# Reshaping a nanobody against cytochrome c

Our target was cytochrome c from Pseudomonadota: MALGALAAQALSSQAHADPAAGRKLVEEVCQQCHGLDGLALEADAPNLAGQNRSYLARQLWAFRAGERQDPKMSPSAVGLSDQDIIDVAEWYSSIDIAVKSPQ

The starting nanobody, numbered sequentially rather than by an antibody scheme, was: QVQLVESGGGLVQAGGSLRLSCAASGRTDRIRVMGWFRQAPGKEREIVGAINSGGTGTYYADSVRGRVTISRDYAQNTVYLQMNSLKPEDTAVYYCAAGISFSGLFGGGGGSEVYWGQGTQVTVSS

Every structure and effect described here was computed, not measured.

## Step 1: F106L

We began with F106L, which was predicted to weaken binding sharply. In the parent, our best design so far, this CDR3 phenylalanine rested against target K72 and P75. With leucine, no reliable complex emerged, suggesting that this pose depended on the broad aromatic ring.

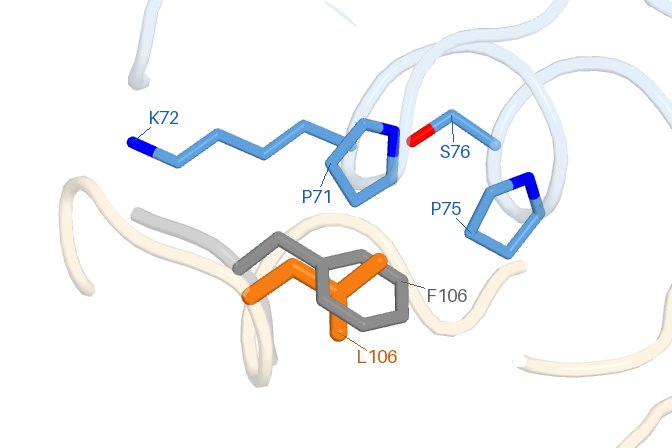
F106L beside target K72 and P75, with the old side chain gray, the new one orange and target residues blue. These views use one predicted model apiece and draw its polar contacts as dashes; the text follows the consensus of the predictions, so the two can differ.

## Step 2: S103Q, F106H, G111Q

Between the parent and the S103Q, F106H, G111Q variant, the better predicted binder was the parent. Q103 kept a hydrogen bond to the target's V29 backbone but lost serine's packing, while Q111 only grazed the surface. The more polar ring of H106 found no stable contact, and new bonds from binder F102 to target S76 apparently could not compensate.

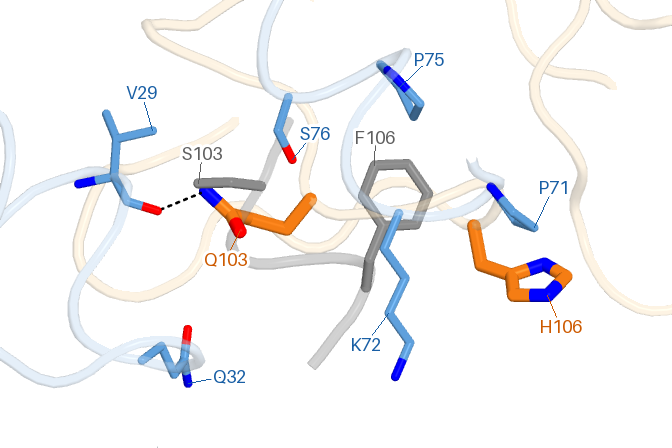
S103Q and F106H near target V29, K72, P75 and S76.

## Step 3: S103R, G107N, S112L

With S103R, G107N and S112L, predicted affinity sank far below the parent's. Binder S103 and S112 had hydrogen-bonded to the backbone of target V29 and E28, respectively; now there was no dependable pose. Three larger residues may have crowded CDR3, though we could not single one out.

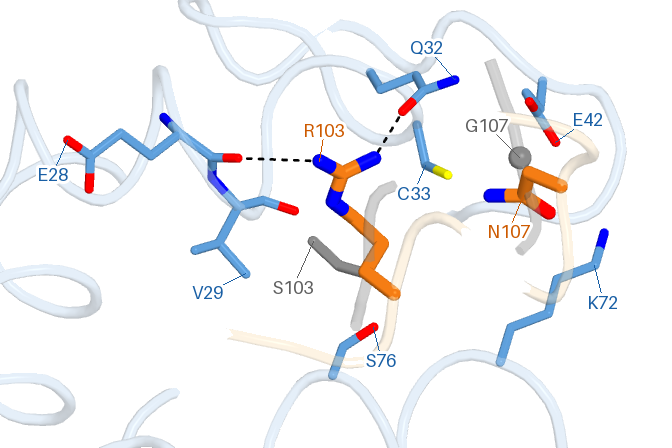
S103R and G107N near target V29, Q32, C33 and E42.

## Step 4: T56R, S101N, G111L

The T56R, S101N, G111L variant was expected to bind much less tightly. N101 lost serine's bond to the target's S76 backbone and most of its contact with V29. R56 and L111 added nothing substantial, and binder R30 lost its salt bridge to target E28. Perhaps asparagine was too large for position 101.

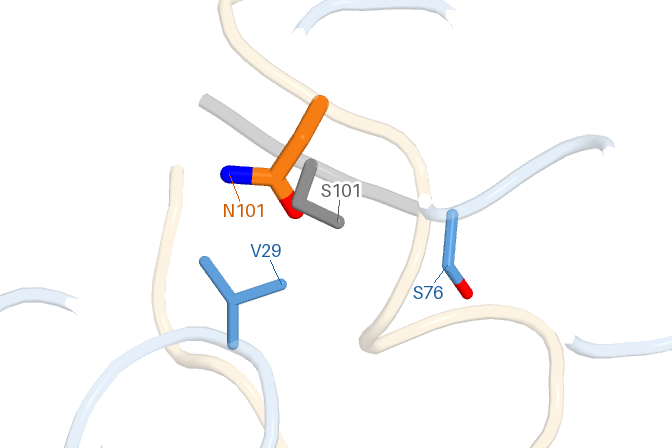
S101N beside target V29 and S76.

## Step 5: N52G, S103P, F106W

Our calculations indicated that N52G, S103P and F106W together were roughly neutral toward complex formation. G52 and P103 gave up hydrogen bonds to the target backbone at V78 and V29. Meanwhile, W106 covered target C33 as well as K72 and P75, and binder T56 engaged target R64 and V78. Gains and losses plausibly cancelled.

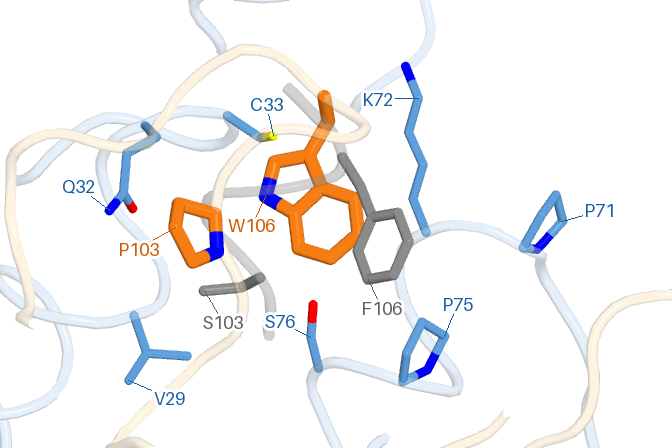
F106W and S103P near target V29, C33, K72 and P75.

## Step 6: D29Y

Next came D29Y, and the computed verdict was essentially no change. Neither aspartate nor tyrosine at this CDR1 position held any contact with the target, which probably explains the indifference.

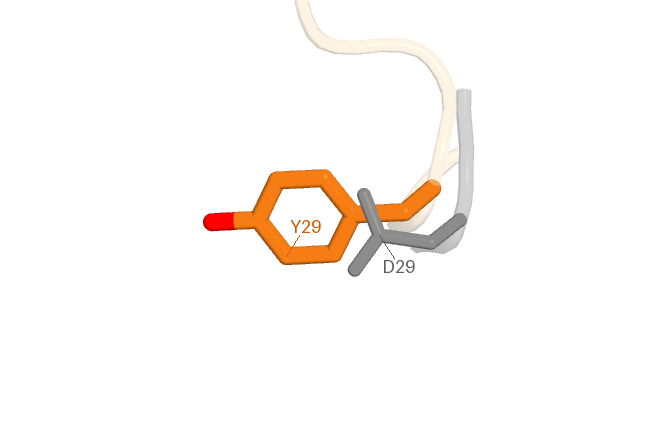
D29Y, with no target residue close enough to be drawn.

## Step 7: F102Y

F102Y was predicted to weaken binding greatly. The CDR3 phenylalanine had only brushed target P75, yet adding one hydroxyl left no trustworthy pose. The contacts did not explain so large an effect.

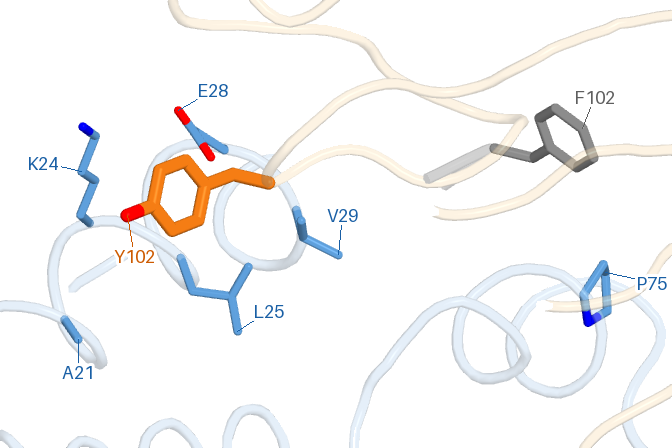
F102Y laid onto the parent's pose, near target L25, E28, V29 and P75.

## Step 8: I100V, F106Y, G107T

Comparing the I100V, F106Y, G107T variant with the parent, the predictions preferred the parent. Y106 still lay against target K72 and P75, T107 gained packing on Q32, and V100 remained peripheral. However, binder S103 lost its packing on target S76, and binder G108 its bond to target E42. Keeping an aromatic at 106 was evidently not enough.

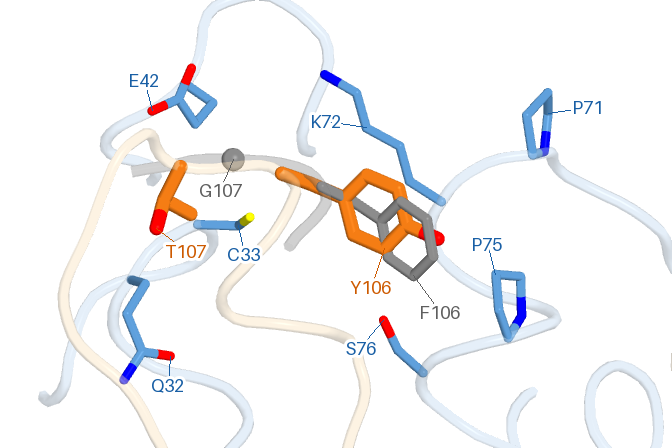
F106Y and G107T near target Q32, E42, K72 and P75.

## Step 9: Y59W, F106D, S112Y

With Y59W, F106D and S112Y, computed affinity fell far below the parent's, and no credible pose remained. Binder Y59 and F106 had both packed against target P75. Enlarging one and charging the other may have spoiled that nonpolar contact, although S112Y could also have contributed.

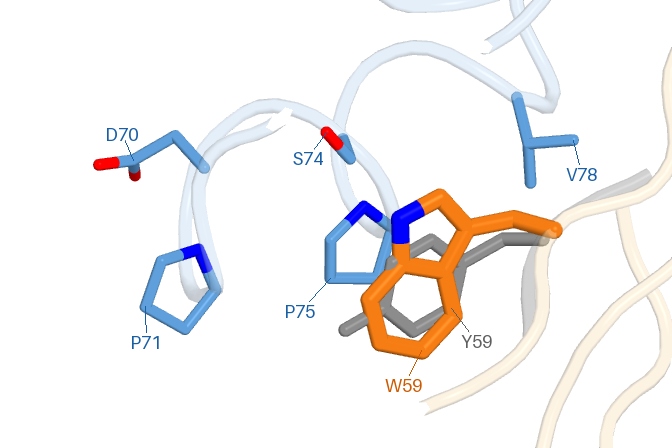
Y59W laid onto the parent's pose, near target P71, S74 and P75.

## Step 10: A50M, F106M, S112K

The A50M, F106M, S112K variant was expected to bind less tightly. M50, in CDR2, gained packing on target P75 and V78, but M106 kept only P75, and K112 lost the backbone bond to E28. Binder R30 also sat near target K24, a possibly repulsive pairing.

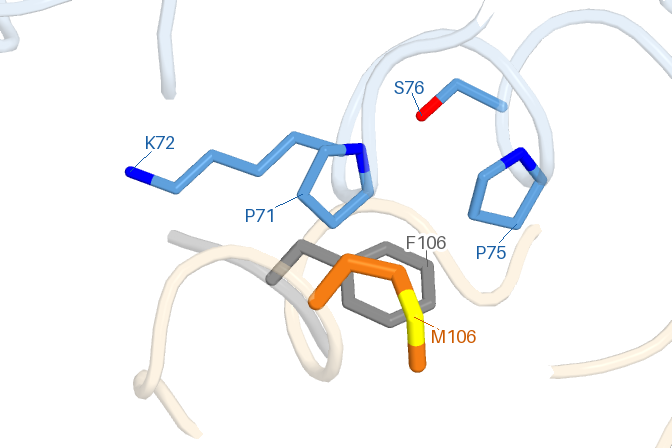
F106M beside target K72 and P75.

## Step 11: S101V, F102L, G111A

By our calculations, S101V, F102L and G111A strongly disfavored complex formation. V101 still touched target V29 but, lacking a hydroxyl, lost the bond to S76, and L102 made no lasting contact. A111 gained a backbone bond to target E28, while binder R30 lost its salt bridge there. The losses seemed to dominate.

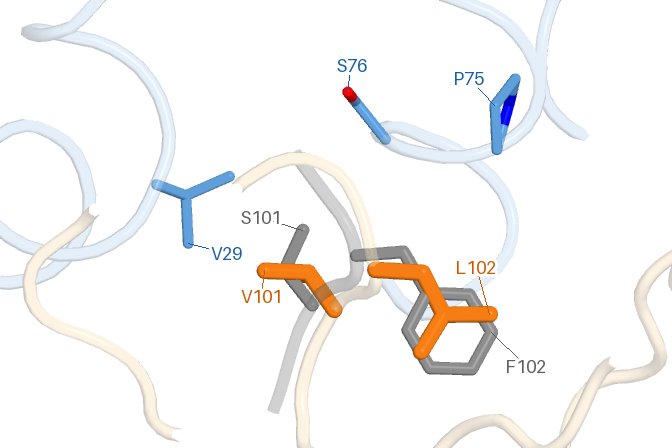
S101V and F102L near target V29, P75 and S76.

## Step 12: I100V, S101D, S103L

For I100V, S101D and S103L, the predicted verdict was a large loss, with no convincing pose. Both serines had nestled against target V29 and bonded to the target backbone. A carboxylate and a bulky leucine may have fitted poorly in such close quarters.

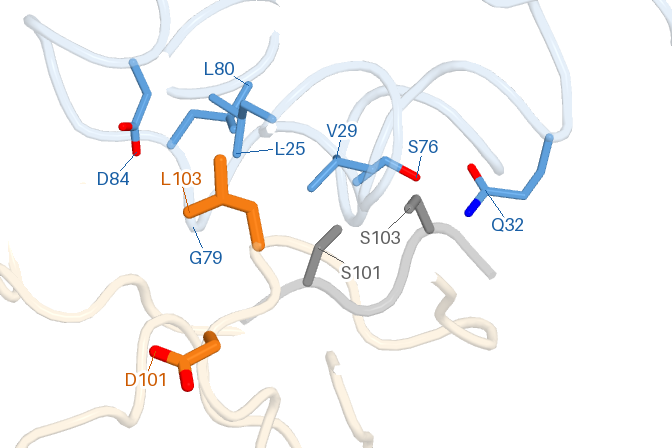
S103L and S101D laid onto the parent's pose, near target V29, Q32 and S76.

## Step 13: I100R

I100R was predicted to strengthen binding, and this variant became the parent. Isoleucine had merely skimmed target E28, V29 and G79, whereas the long, positive arginine formed a salt bridge with D84. Binder R30 and R32 lost their bridges to target E28 and D84, so one well-placed charge in CDR3 seemed worth more than two in CDR1.

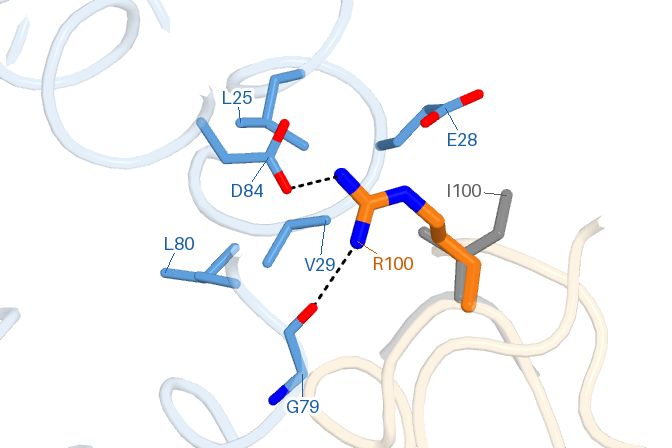
I100R near target E28, V29, G79 and D84.

## Step 14: R100N

Of the new parent and its R100N variant, the parent was by far the better predicted binder. Short, neutral asparagine lost the bridge to target D84 and found nothing else. Binder R32 reclaimed D84 without rescuing the design, again suggesting that the charge belonged at position 100.

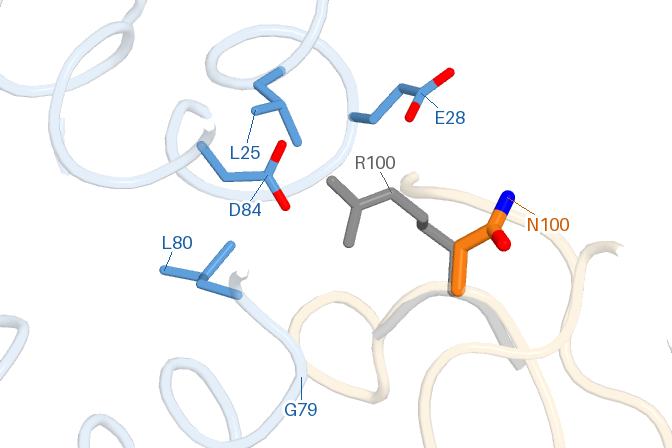
R100N near target G79, L80 and D84.

## Step 15: D29Y, S101G, F102L

With D29Y, S101G and F102L, predicted affinity dropped well below the parent's. Binder positions 101 and 103 both lost their packing on target V29, L102 only grazed P75, and Y29 stayed out of contact. New packing on target P71, P75 and V78 apparently did not offset the looser CDR3.

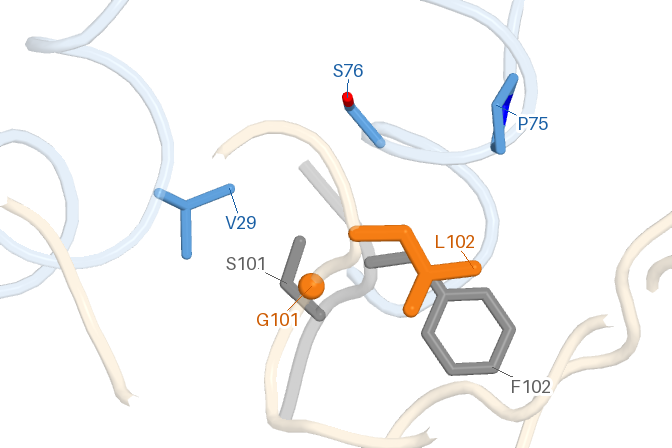
S101G and F102L near target V29, P75 and S76.

## Step 16: G57F, S101G, F102L

The G57F, S101G, F102L variant was expected to bind more tightly, and we carried it forward. Where glycine had offered almost nothing, F57 in CDR2 packed against target R64 and V78. L102 now met target P75 and bonded through its backbone to S76, while G101 made only glancing contact and binder F106 left P75.

The previous step shared both CDR3 mutations, and its D29Y had earlier been neutral alone. That pointed to F57 as the likely difference, since a flat ring suits both an arginine and a valine.

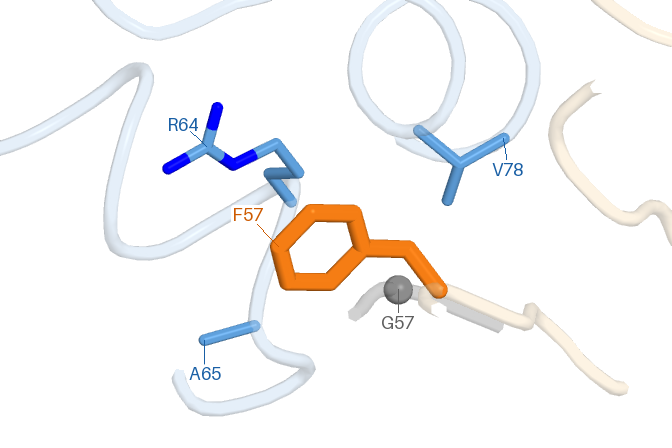
G57F beside target R64 and V78.

## Step 17: R32H, F57D, G110H

Our calculations indicated that R32H, F57D and G110H disfavored complex formation. D57 formed a salt bridge with target R64 but lost V78, and neither histidine did more than brush the surface. Binder V33, I47 and A50 also lost packing. Charge pairing seemed a poor substitute for the ring, though F57D was not tested alone.

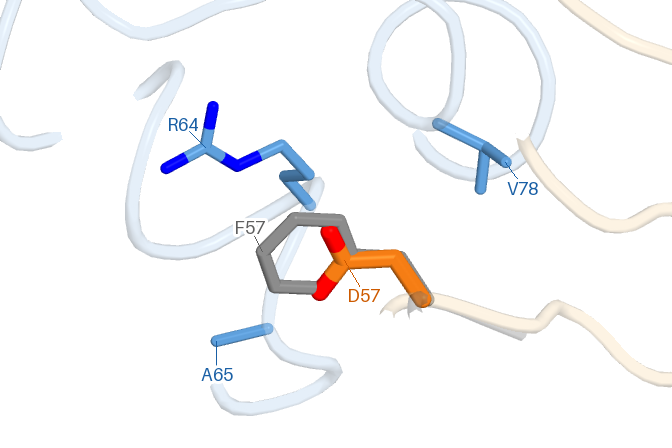
F57D beside target R64 and V78.

## Step 18: T58I, F106G, G111S

For T58I, F106G and G111S, the computed verdict was a gain, and all three were kept. Position 58 stayed at the fringe of target V78. Binder F106 was already out of contact in this parent, which may explain why its ring could now go.

S111, replacing a loosely touching glycine, hydrogen-bonded to the backbone of target E27 and E28. Binder G104 and L105 also engaged target K72. CDR3 appeared to have resettled, but no single mutation could take the credit.

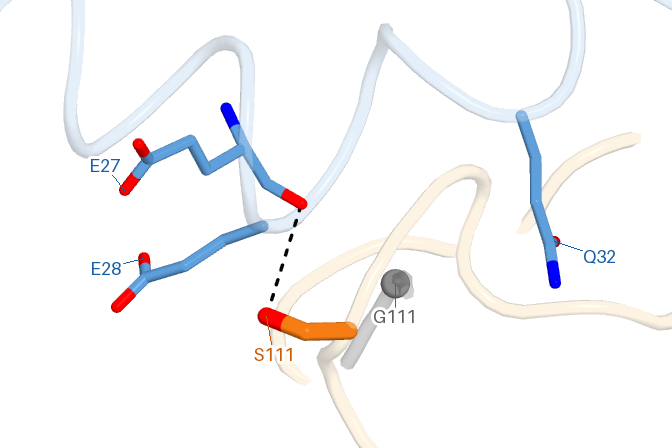
G111S beside target E27, E28 and Q32.

## What this target wants from a binder

The best design carried G57F, T58I, I100R, S101G, F102L, F106G and G111S. It had a confidently modelled interface and was predicted to bind far better than the starting nanobody.

Its sequence was: QVQLVESGGGLVQAGGSLRLSCAASGRTDRIRVMGWFRQAPGKEREIVGAINSGGTFIYYADSVRGRVTISRDYAQNTVYLQMNSLKPEDTAVYYCAAGRGLSGLGGGGGSSEVYWGQGTQVTVSS

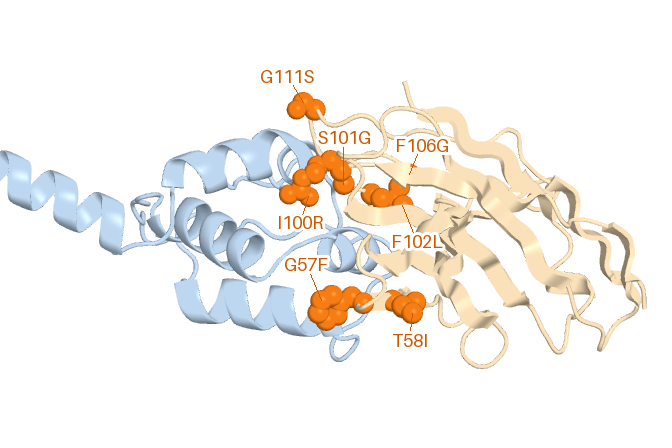
The final complex, with the target pale blue, the binder pale orange and side chains that differ from the start as orange spheres.

The predictions favored a long, positive side chain at binder position 100, reaching target D84, and an aromatic at 57, covering target R64 and V78. They also favored nonpolar surfaces around target P75, supplied by binder I47, A50 and Y59, with framework R65 hydrogen-bonding to target Q69.

Much of the remaining interface ran through the CDR3 backbone. Binder L102 and G104 bonded to target S76 and K72, with L105 packed alongside K72. The glycines and serines at binder 109–112 bonded along the target helix from E27 to Q32, so small residues appeared to suit that stretch.

The predictions argued against asparagine at 100 and tyrosine at 102 and, less directly, against aspartate at 57 or larger side chains at 101, 103 and 112. Position 106 depended on context: leucine was heavily penalized while the ring lay against the target, yet glycine was accepted once that contact had gone.